The surface this nanobody (VHH) covers lies on a GAF domain of bovine cGMP-dependent 3',5'-cyclic phosphodiesterase. It combines strands bearing aromatic, aliphatic and a few charged side chains with a short helical stretch and the neighboring loops.

Target sequence: DVSVLLQEIITEARNLSNAEICSVFLLDQNELVAKVFDGGVVEDESYEIRIPADQGIAGHVATTGQILNIPDAYAHPLFYRGVDDSTGFRTRNILCFPIKNENQEVIGVAELVNKINGPWFSKFDEDLATAFSIYCGISI

Starting nanobody: EVQLVESGGGLVQPGRSLTLSCAASGFLVRYFVTGWYRQAPGKQRELVAAIEGDRTNYADSVKGRFTISRDNAKNSIYLQMNSLRPEDTALYYCAAFFYNGLLEYWGQGTQVTVSS

Computed backbone of the complex, before any changes:
């Protein structure tokens, strides 16, 4: 089942990359459909969350098909700090990567936020993300 | 239809406790950054506490006295307010935010008044 597979993938990505927050979106035409947030799988279609596929960091990655490693979120032009300002949470760094099928078409986007026990996501984390992207794309 | 409905406000004496509840409908709180805010007369609305996944954040003025929690089964967030002080008097709002604020929802507020 796609939901079970997505949960396995996000759990593994979060654990190996050591991130505070992990989210997975699947691309459906011009929208990104939220499937995994903070370790939980969105299973109820009546609460399905959709955002435009061209908005923000996730939208940029969906459009370009290229991994984006942001060591300082507040310095990046696509990062919107208003939620941090409203909640007092601090977004430090972000690793966002595409999920591609066998034909190298973007079918989703995954986003890791706030590297634990490190200053930001390393090249090793990027390599892990690339491997997970391939695994996700074949399995979905 | 999206709604956030606060309850549990009232008049209490200094030093006492009060629990605020916020029931959400139309979305699942577990996928949002949620929190409690307050606004005293003549002041700007300020963050009291926020919760996202396993992490929490508190305003310095309430640390150690207030506790935010979330019940995913009841789709609700709560604020346990202990050792209340007159300066905690305010209209308390529940709010929820999704992905860079693309979705932002607010309740109508519940009044908390702390006076002898």
């Amino acid at each position: 089942d796609v939901s079970v597979l997505l949960q396995e993938i996000i759990t593994e990505a979060r654990n190996l990359s050591n991130a505070e927050i992990c989210s997975v979106f699947l691309l459906d035409q011009n929208e990104l459909v939220a499937k995994v947030f903070d370790g939980g799988v969105v299973e109820d279609e009546s609460y399905e969350i959709r955002i435009p596929a061209d908005q923000g960091i996730a939208g940029h990655v969906a459009t370009t098909g290229q991994i984006l490693n942001i060591p300082d979120a507040y310095a990046h032009p696509l990062f919107y700090r208003g939620v941090d300002d409203s909640t007092g949470f601090r977004t430090r760094n972000i690793l966002c990567f595409p999920i591609k099928n066998e034909n190298q078409e973007v079918i989703g986007v995954a986003e890791l936020v706030n590297k634990i026990n490190g200053p930001w996501f390393s090249k090793f984390d990027e390599d892990l993300a690339t491997a997970f992207s391939i695994y996700c794309g074949i399995s979905i | 239809e999206v709604q956030l409905v606060e309850s549990g406000g009232g008049l209490v004496q200094p030093g006492r406790s009060l629990t605020l509840s916020c029931a959400a409908s139309g979305f699942l709180v577990r996928y949002f950054v949620t929190g409690w805010y307050r606004q005293a007369p003549g002041k700007q609305r300020e963050l009291v506490a926020a919760i996202e996944g396993d992490r929490t954040n508190y305003a310095d003025s309430v640390k150690g006295r207030f506790t935010i929690s979330r019940d995913n089964a009841k789709n609700s967030i709560y604020l346990q307010m202990n050792s209340l002080r007159p300066e905690d008097t305010a209209l308390y709002y529940c709010a929820a935010f999704f992905y860079n604020g693309l979705l932002e929802y607010w309740g109508q507020g519940t009044q908390v008044t702390v006076s002898s």

Every structure and binding outcome here is computed, not measured. Numbering runs sequentially along each chain and follows no antibody scheme.

At the start, the binder's CDR1 and CDR3 share a hydrophobic patch around target Phe37 and Ile49, while CDR2 and nearby framework residues cover the target from Ser86 to Phe89. Each design is made from the working design, meaning the best so far, and compared with it.

## Design 1: F97Y

Basically, F97Y pushes predicted binding nowhere. Binder Phe97, in CDR3, rests against target Val83 and Thr87 in the helix. Tyrosine keeps both contacts and also reaches target Ser86. The shared ring probably does the useful work, with little added by the hydroxyl. The starting sequence remains the working design.

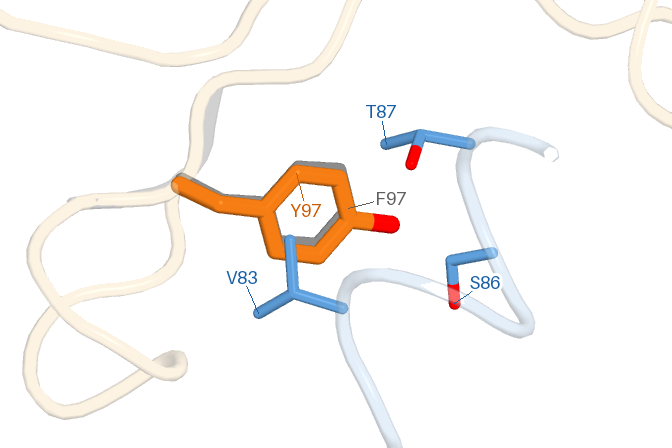
F97Y beside target Val83, Ser86 and Thr87, with the old side chain in gray, the new one in orange and target residues in blue. Only one of the repeated predictions is pictured each time, with dashes for its possible hydrogen bonds; the description keeps to bonds found in a majority of the models.

## Design 2: G53L and F98T

Introduced into this binder, G53L and F98T are a large setback for predicted binding. In CDR2, Gly53 only grazes target Asp38, whereas Phe98 in CDR3 lies against target Phe37, Ile49 and Ile51. The variant cannot be placed reliably, so its contacts are unknown. A small, polar threonine would cover that greasy patch poorly, but a leucine replacing glycine could also disturb CDR2.

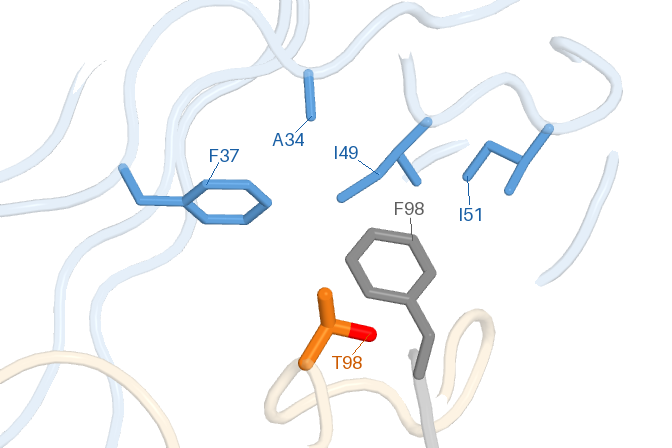
F98T with target Ala34, Phe37, Ile49 and Ile51.

## Design 3: Y31K and N57R

Mutate to Y31K and N57R, and modelled target binding is diminished. Tyr31 in CDR1 touches target Phe37, Val42 and Ile49 and hydrogen-bonds to the backbone of Val41. Asn57 in CDR2 bonds to the backbone of target Thr87 and sits against Gly88 and Phe89. No dependable structure emerges for the mutant. Long, charged side chains seem poor substitutes at either site, though their effects cannot be separated.

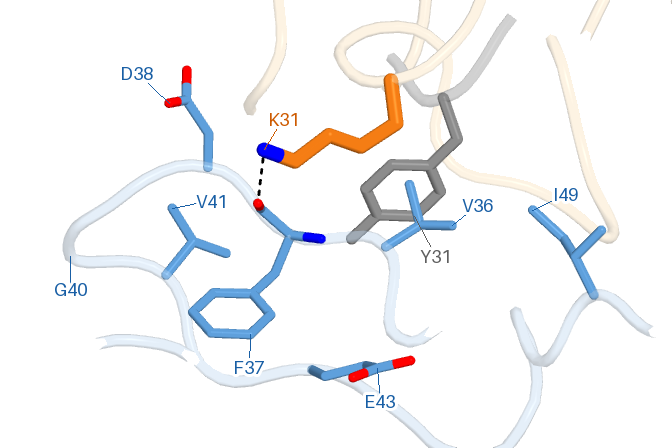
Y31K among target residues including Phe37, Val41 and Ile49.

## Design 4: A50F, R55Q and L103M

With A50F, R55Q and L103M, the nanobody likely ranks far below the working design as a binder. In CDR2, Ala50 nestles against target Thr87 and Phe89, and binder Arg55 forms a salt bridge with target Glu20 while touching Phe89. Leu103 in CDR3 hardly reaches target Ile49. The new arrangement is uncertain, but crowding by the added ring and loss of the charge pair are both plausible costs.

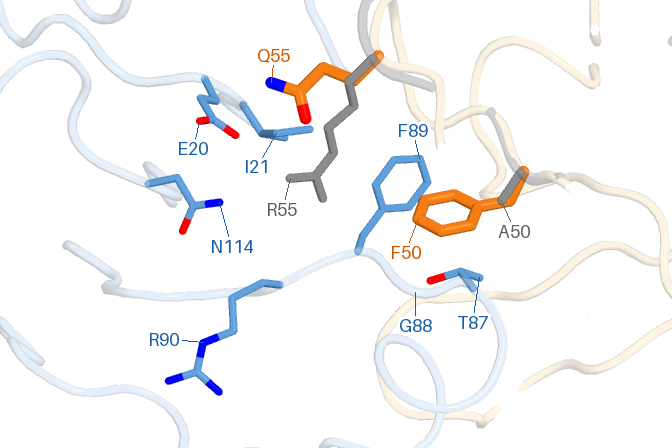
A50F and R55Q laid onto the earlier pose, near target Glu20, Thr87 and Phe89.

## Design 5: N57V

In the computational screen, N57V is predicted to weaken binding. Here binder Asn57 changes alone. Its amide can hydrogen-bond to the backbone of target Thr87, which a valine side chain cannot do. That suggests the polar contact matters, although the mutant has no trustworthy placement to confirm it.

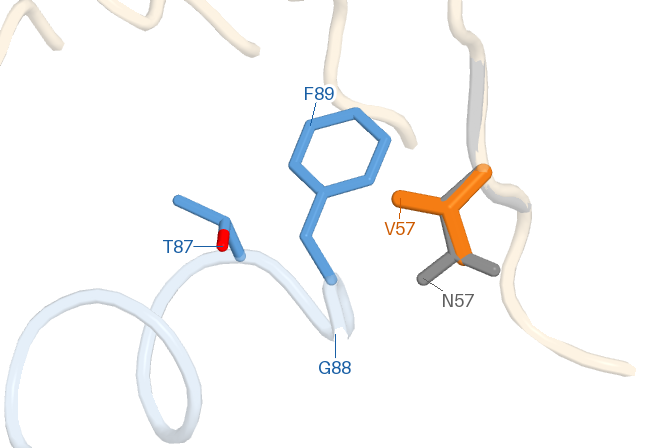
N57V overlaid on the earlier pose, with target Thr87, Gly88 and Phe89.

## Design 6: N100F

Basically, N100F pushes expected binding downward. Asn100 in CDR3 leans on Tyr80 in a target loop. Phenylalanine might look like a natural partner for that ring, but the model settles on no clear binding mode. Perhaps the site lacks room for it, or prefers a polar group.

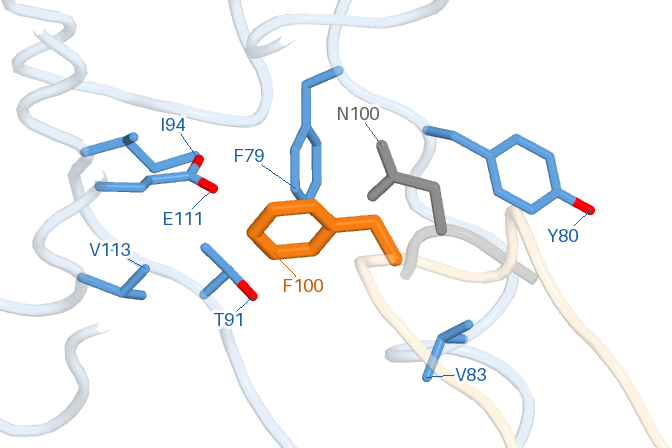
N100F with target residues including Tyr80, Val83 and Glu111.

## Design 7: R55S

Introduced into this binder, R55S is a setback for predicted binding. Serine at this CDR2 position still touches target Phe89, but the arginine's salt bridge to target Glu20 is gone. A short, neutral side chain cannot supply that interaction, which is the likeliest reason for the drop.

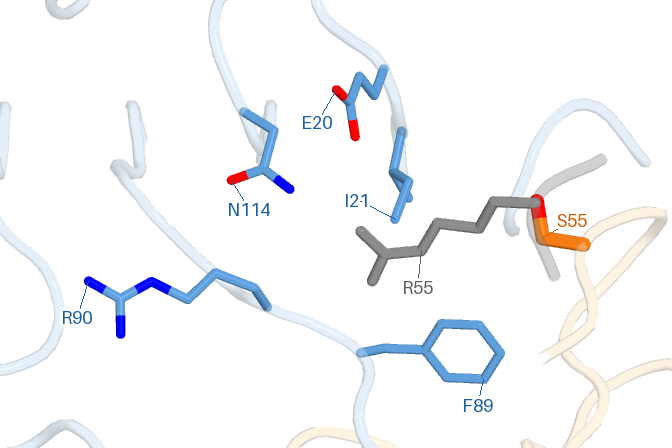
R55S near target Glu20, Ile21 and Phe89.

## Design 8: A50Q and F97Y

Combine A50Q with F97Y, and computed target binding is sharply diminished. Binder Ala50 and Phe97 both border target Thr87 beforehand, and the variant's contacts are unresolved. Since F97Y alone is about neutral, suspicion falls on A50Q. Glutamine probably needs more room than target Thr87 and Phe89 leave for it.

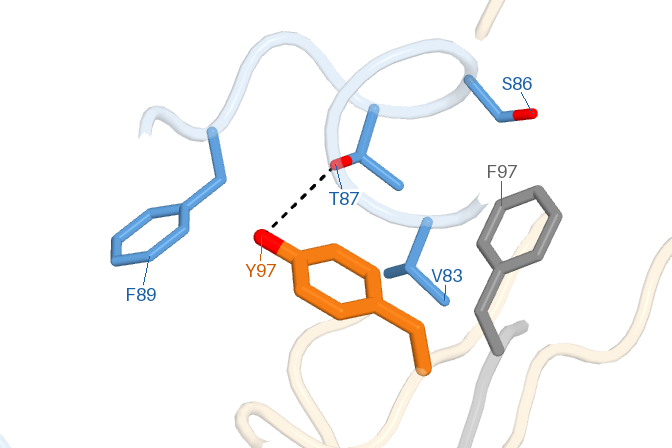
F97Y in the double mutant, with target Val83, Ser86, Thr87 and Phe89.

## Design 9: N100V

With N100V, the binder is expected to rank below the working design. Where the asparagine meets target Tyr80, valine instead lies against target Phe25 and Ile51. Its neighbor, binder Tyr99, loses those same contacts and its hydrogen bond to the backbone of target Ala58. The valine seems to gain its hydrophobic contacts at the expense of the rest of CDR3. The starting sequence is still the working design.

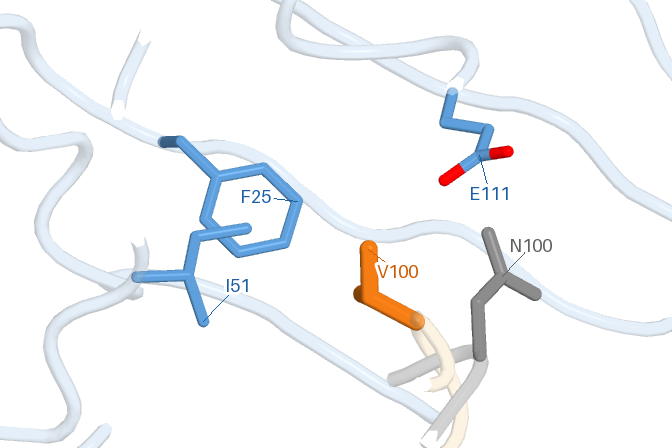
N100V with target Phe25, Ile51 and Glu111, the old binder laid onto the new pose.

## Design 10: Y99R

In the computational screen, Y99R is predicted to strengthen binding. Tyr99 in CDR3 contacts target Phe25, Ile51, Ala58 and Glu111, hydrogen-bonding to Glu111 and the Ala58 backbone. Arginine takes different partners, making a salt bridge with target Asp84 and a hydrogen bond to Thr91. Elsewhere, binder Val33 picks up target Val83, while framework Tyr37 loses its packing against target Ser86.

Arginine's reach and positive charge plausibly suit the acidic helix residue well enough to outweigh the lost ring contacts. Y99R is carried forward into the working design.

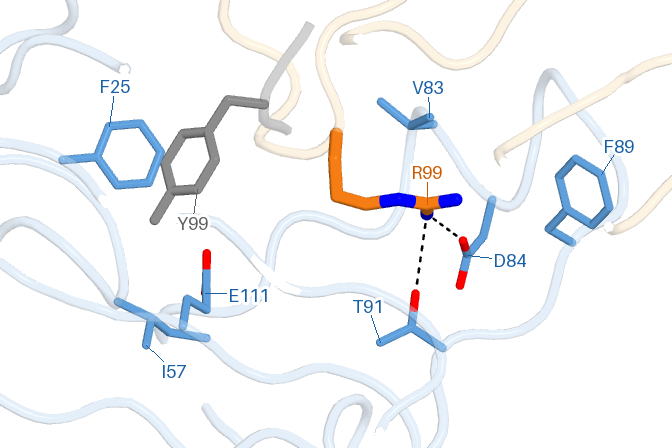
Y99R with target residues including Phe25, Asp84, Thr91 and Glu111.

## Design 11: F32Y

Basically, F32Y leaves modelled binding about where it is. Either ring at this CDR1 position rests on target Ile49, so the hydroxyl appears to be merely tolerated. Binder Leu102 gains a contact with target Pro52, without evident benefit. The working design keeps Phe32.

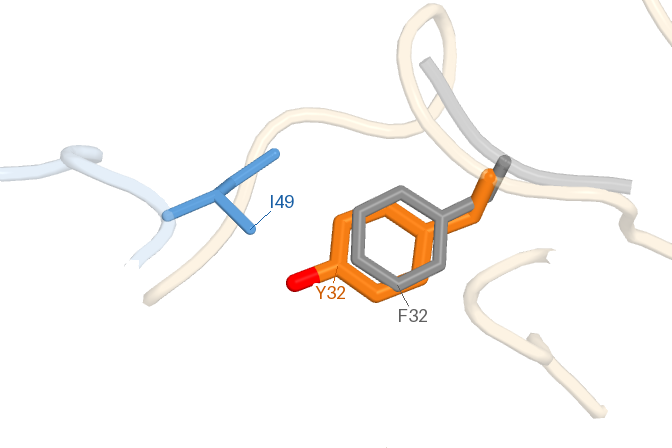
F32Y next to target Ile49.

## Design 12: L28I, N57Y and R99L

Introduced together, L28I, N57Y and R99L are a major setback for predicted binding. Leu28 in CDR1 normally touches target Tyr47, and the variant gives no reliable geometry to compare. Leucine at binder position 99 cannot reproduce arginine's bonds to target Asp84 and Thr91, and a bulky tyrosine at 57 may forfeit the bond to the target Thr87 backbone. Any of the three could contribute.

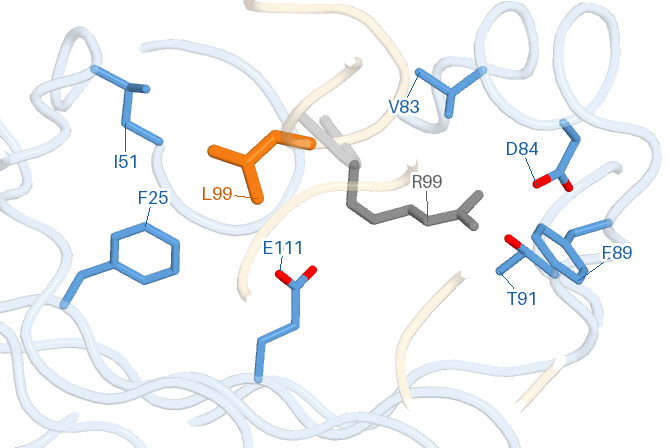
R99L laid onto the earlier pose, near target Val83, Asp84 and Thr91.

## Design 13: F32Y and V33I

Pair F32Y with V33I in CDR1, and predicted target binding is enhanced. Binder Tyr32 keeps the contact with target Ile49. Binder Ile33 stays on target Thr87 and Phe89 but gives up valine's contact with Val83. Further off, binder Asn100 gains target Ile51, while binder Glu52 and Phe97 lose target Ile21 and Val83, respectively.

F32Y alone is about neutral on the same background, so V33I is the likely source of the gain. Its extra carbon may fill the space more snugly, though the contacts alone do not explain the result. Both mutations join the working design.

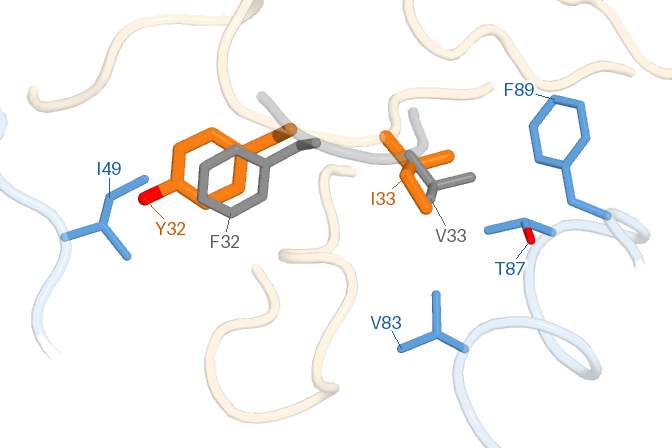
V33I and F32Y with target Ile49, Val83, Thr87 and Phe89.

## Design 14: L103V

With L103V, the binder is predicted to rank alongside the working design. Leu103 in CDR3 just brushes target Ile49, and the shorter valine makes no consistent target contact. There is apparently little to lose at this edge of the interface, and the mutation is not kept.

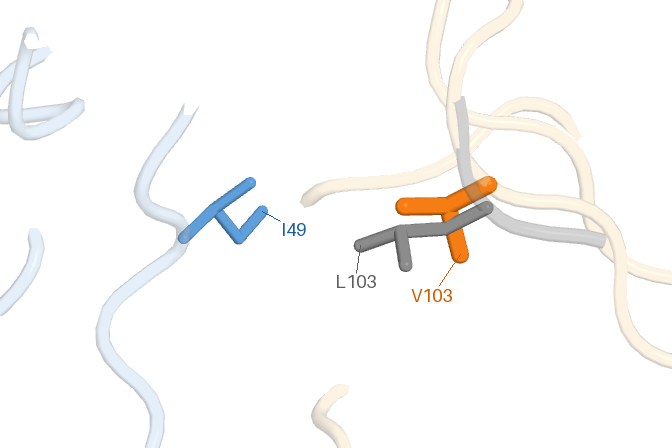
L103V near target Ile49.

## Design 15: Y31W, I51L and L102G

In the computational screen, Y31W, I51L and L102G together are predicted to strengthen binding. Trp31 in CDR1 retains target Phe37, Val42 and Ile49, and trades tyrosine's backbone hydrogen bond for packing against Gly40 and Val41. Binder position 51, in CDR2, only skims target Phe89 with either side chain. Gly102 in CDR3 drops leucine's contact with target Ile51.

Meanwhile, binder Asn100 gains a hydrogen bond to target Glu111, and binder Arg55 loses its salt bridge to target Glu20. The broader indole is an attractive explanation, but glycine might also let CDR3 settle differently, and no mutation is isolated. All three are carried forward.

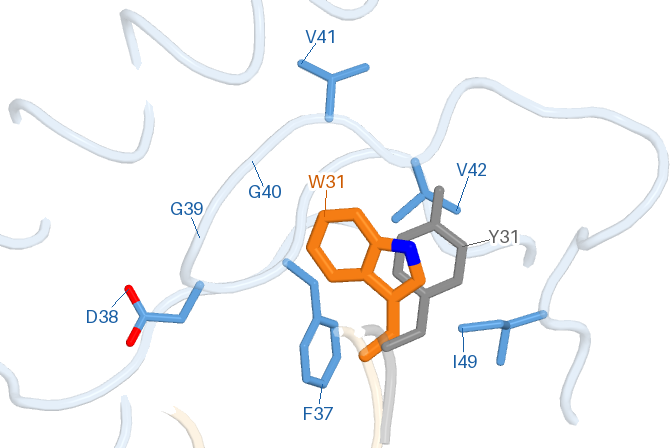
Y31W with target residues including Phe37, Gly40, Val41, Val42 and Ile49.

## Design 16: W31V and E52N

Basically, W31V and E52N push computed binding downward. Binder Val31 still reaches target Phe37 and Ile49 but no longer covers Gly40, Val41 and Val42. In CDR2, Asn52 touches target Phe89 just as glutamate does. Binder Arg55 regains its salt bridge to target Glu20, while binder Arg99 loses its bond to target Thr91. Reduced coverage of the target loop is a reasonable explanation, although E52N may share the cost. Neither is kept.

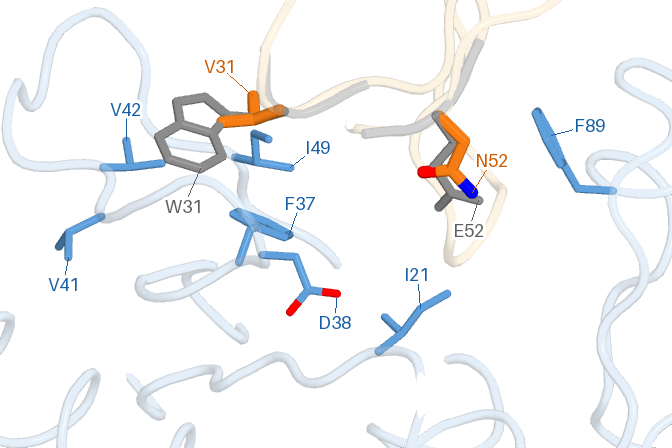
W31V and E52N with target residues including Phe37, Val41, Val42 and Phe89.

## Design 17: A50W and T56Y

Introduced into CDR2, A50W and T56Y are a severe setback for predicted binding. Binder Trp50 touches target Thr87 and bonds to its backbone, but loses alanine's contact with Phe89. Binder position 56 goes from a marginal contact with target Phe89 to nothing steady.

The neighbors shift too: binder Ile33 and Glu52 lose target Phe89, and framework Leu47 loses target Thr87. Binder Arg99 picks up target Val83, Phe89 and a salt bridge to Asp84, evidently without compensating. The tryptophan probably wedges this region apart, in keeping with the other designs that enlarge position 50.

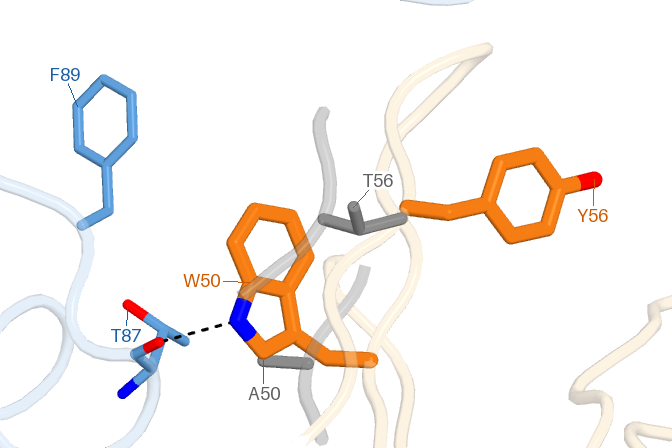
A50W and T56Y beside target Thr87 and Phe89.

## The final design and what the target wants

Design 15 is the best overall, with a confidently modelled interface and predicted binding far above the start. It carries Y31W, F32Y, V33I, I51L, Y99R and L102G.

Final sequence: EVQLVESGGGLVQPGRSLTLSCAASGFLVRWYITGWYRQAPGKQRELVAALEGDRTNYADSVKGRFTISRDNAKNSIYLQMNSLRPEDTALYYCAAFFRNGGLEYWGQGTQVTVSS

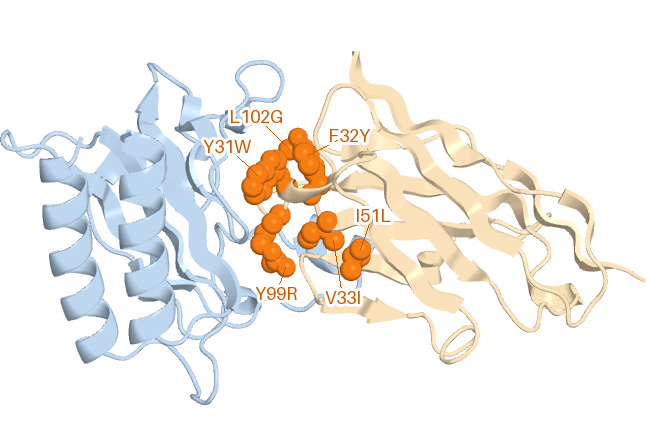
The final complex, with the target in pale blue, the binder in pale orange and side chains that differ from the start as orange spheres.

Over target Phe37 and Ile49, the predictions favor broad aromatic coverage, supplied here by binder Trp31 and Phe98, with either phenylalanine or tyrosine at 32. Around target Thr87 and Phe89, they favor a close fit from the binder: isoleucine at 33, a small alanine at 50, an aromatic ring at 97 and asparagine at 57 for the backbone hydrogen bond.

They also favor polar side chains at binder positions 99 and 100. In the final model, Arg99 bonds to target Thr91 and rests on target Ile21, although its salt bridge to target Asp84 does not persist, and binder Asn100 bonds to target Glu111. At binder position 55, arginine is preferred to serine, and it ends up against target Ile21 and Phe89 without its original salt bridge.

The predictions argue against hydrophobic replacements for binder Asn57 or Asn100. On the less direct evidence of combined mutations, also avoid swapping the binder's rings at 31 and 98 for small or charged side chains, and above all avoid adding bulk at position 50.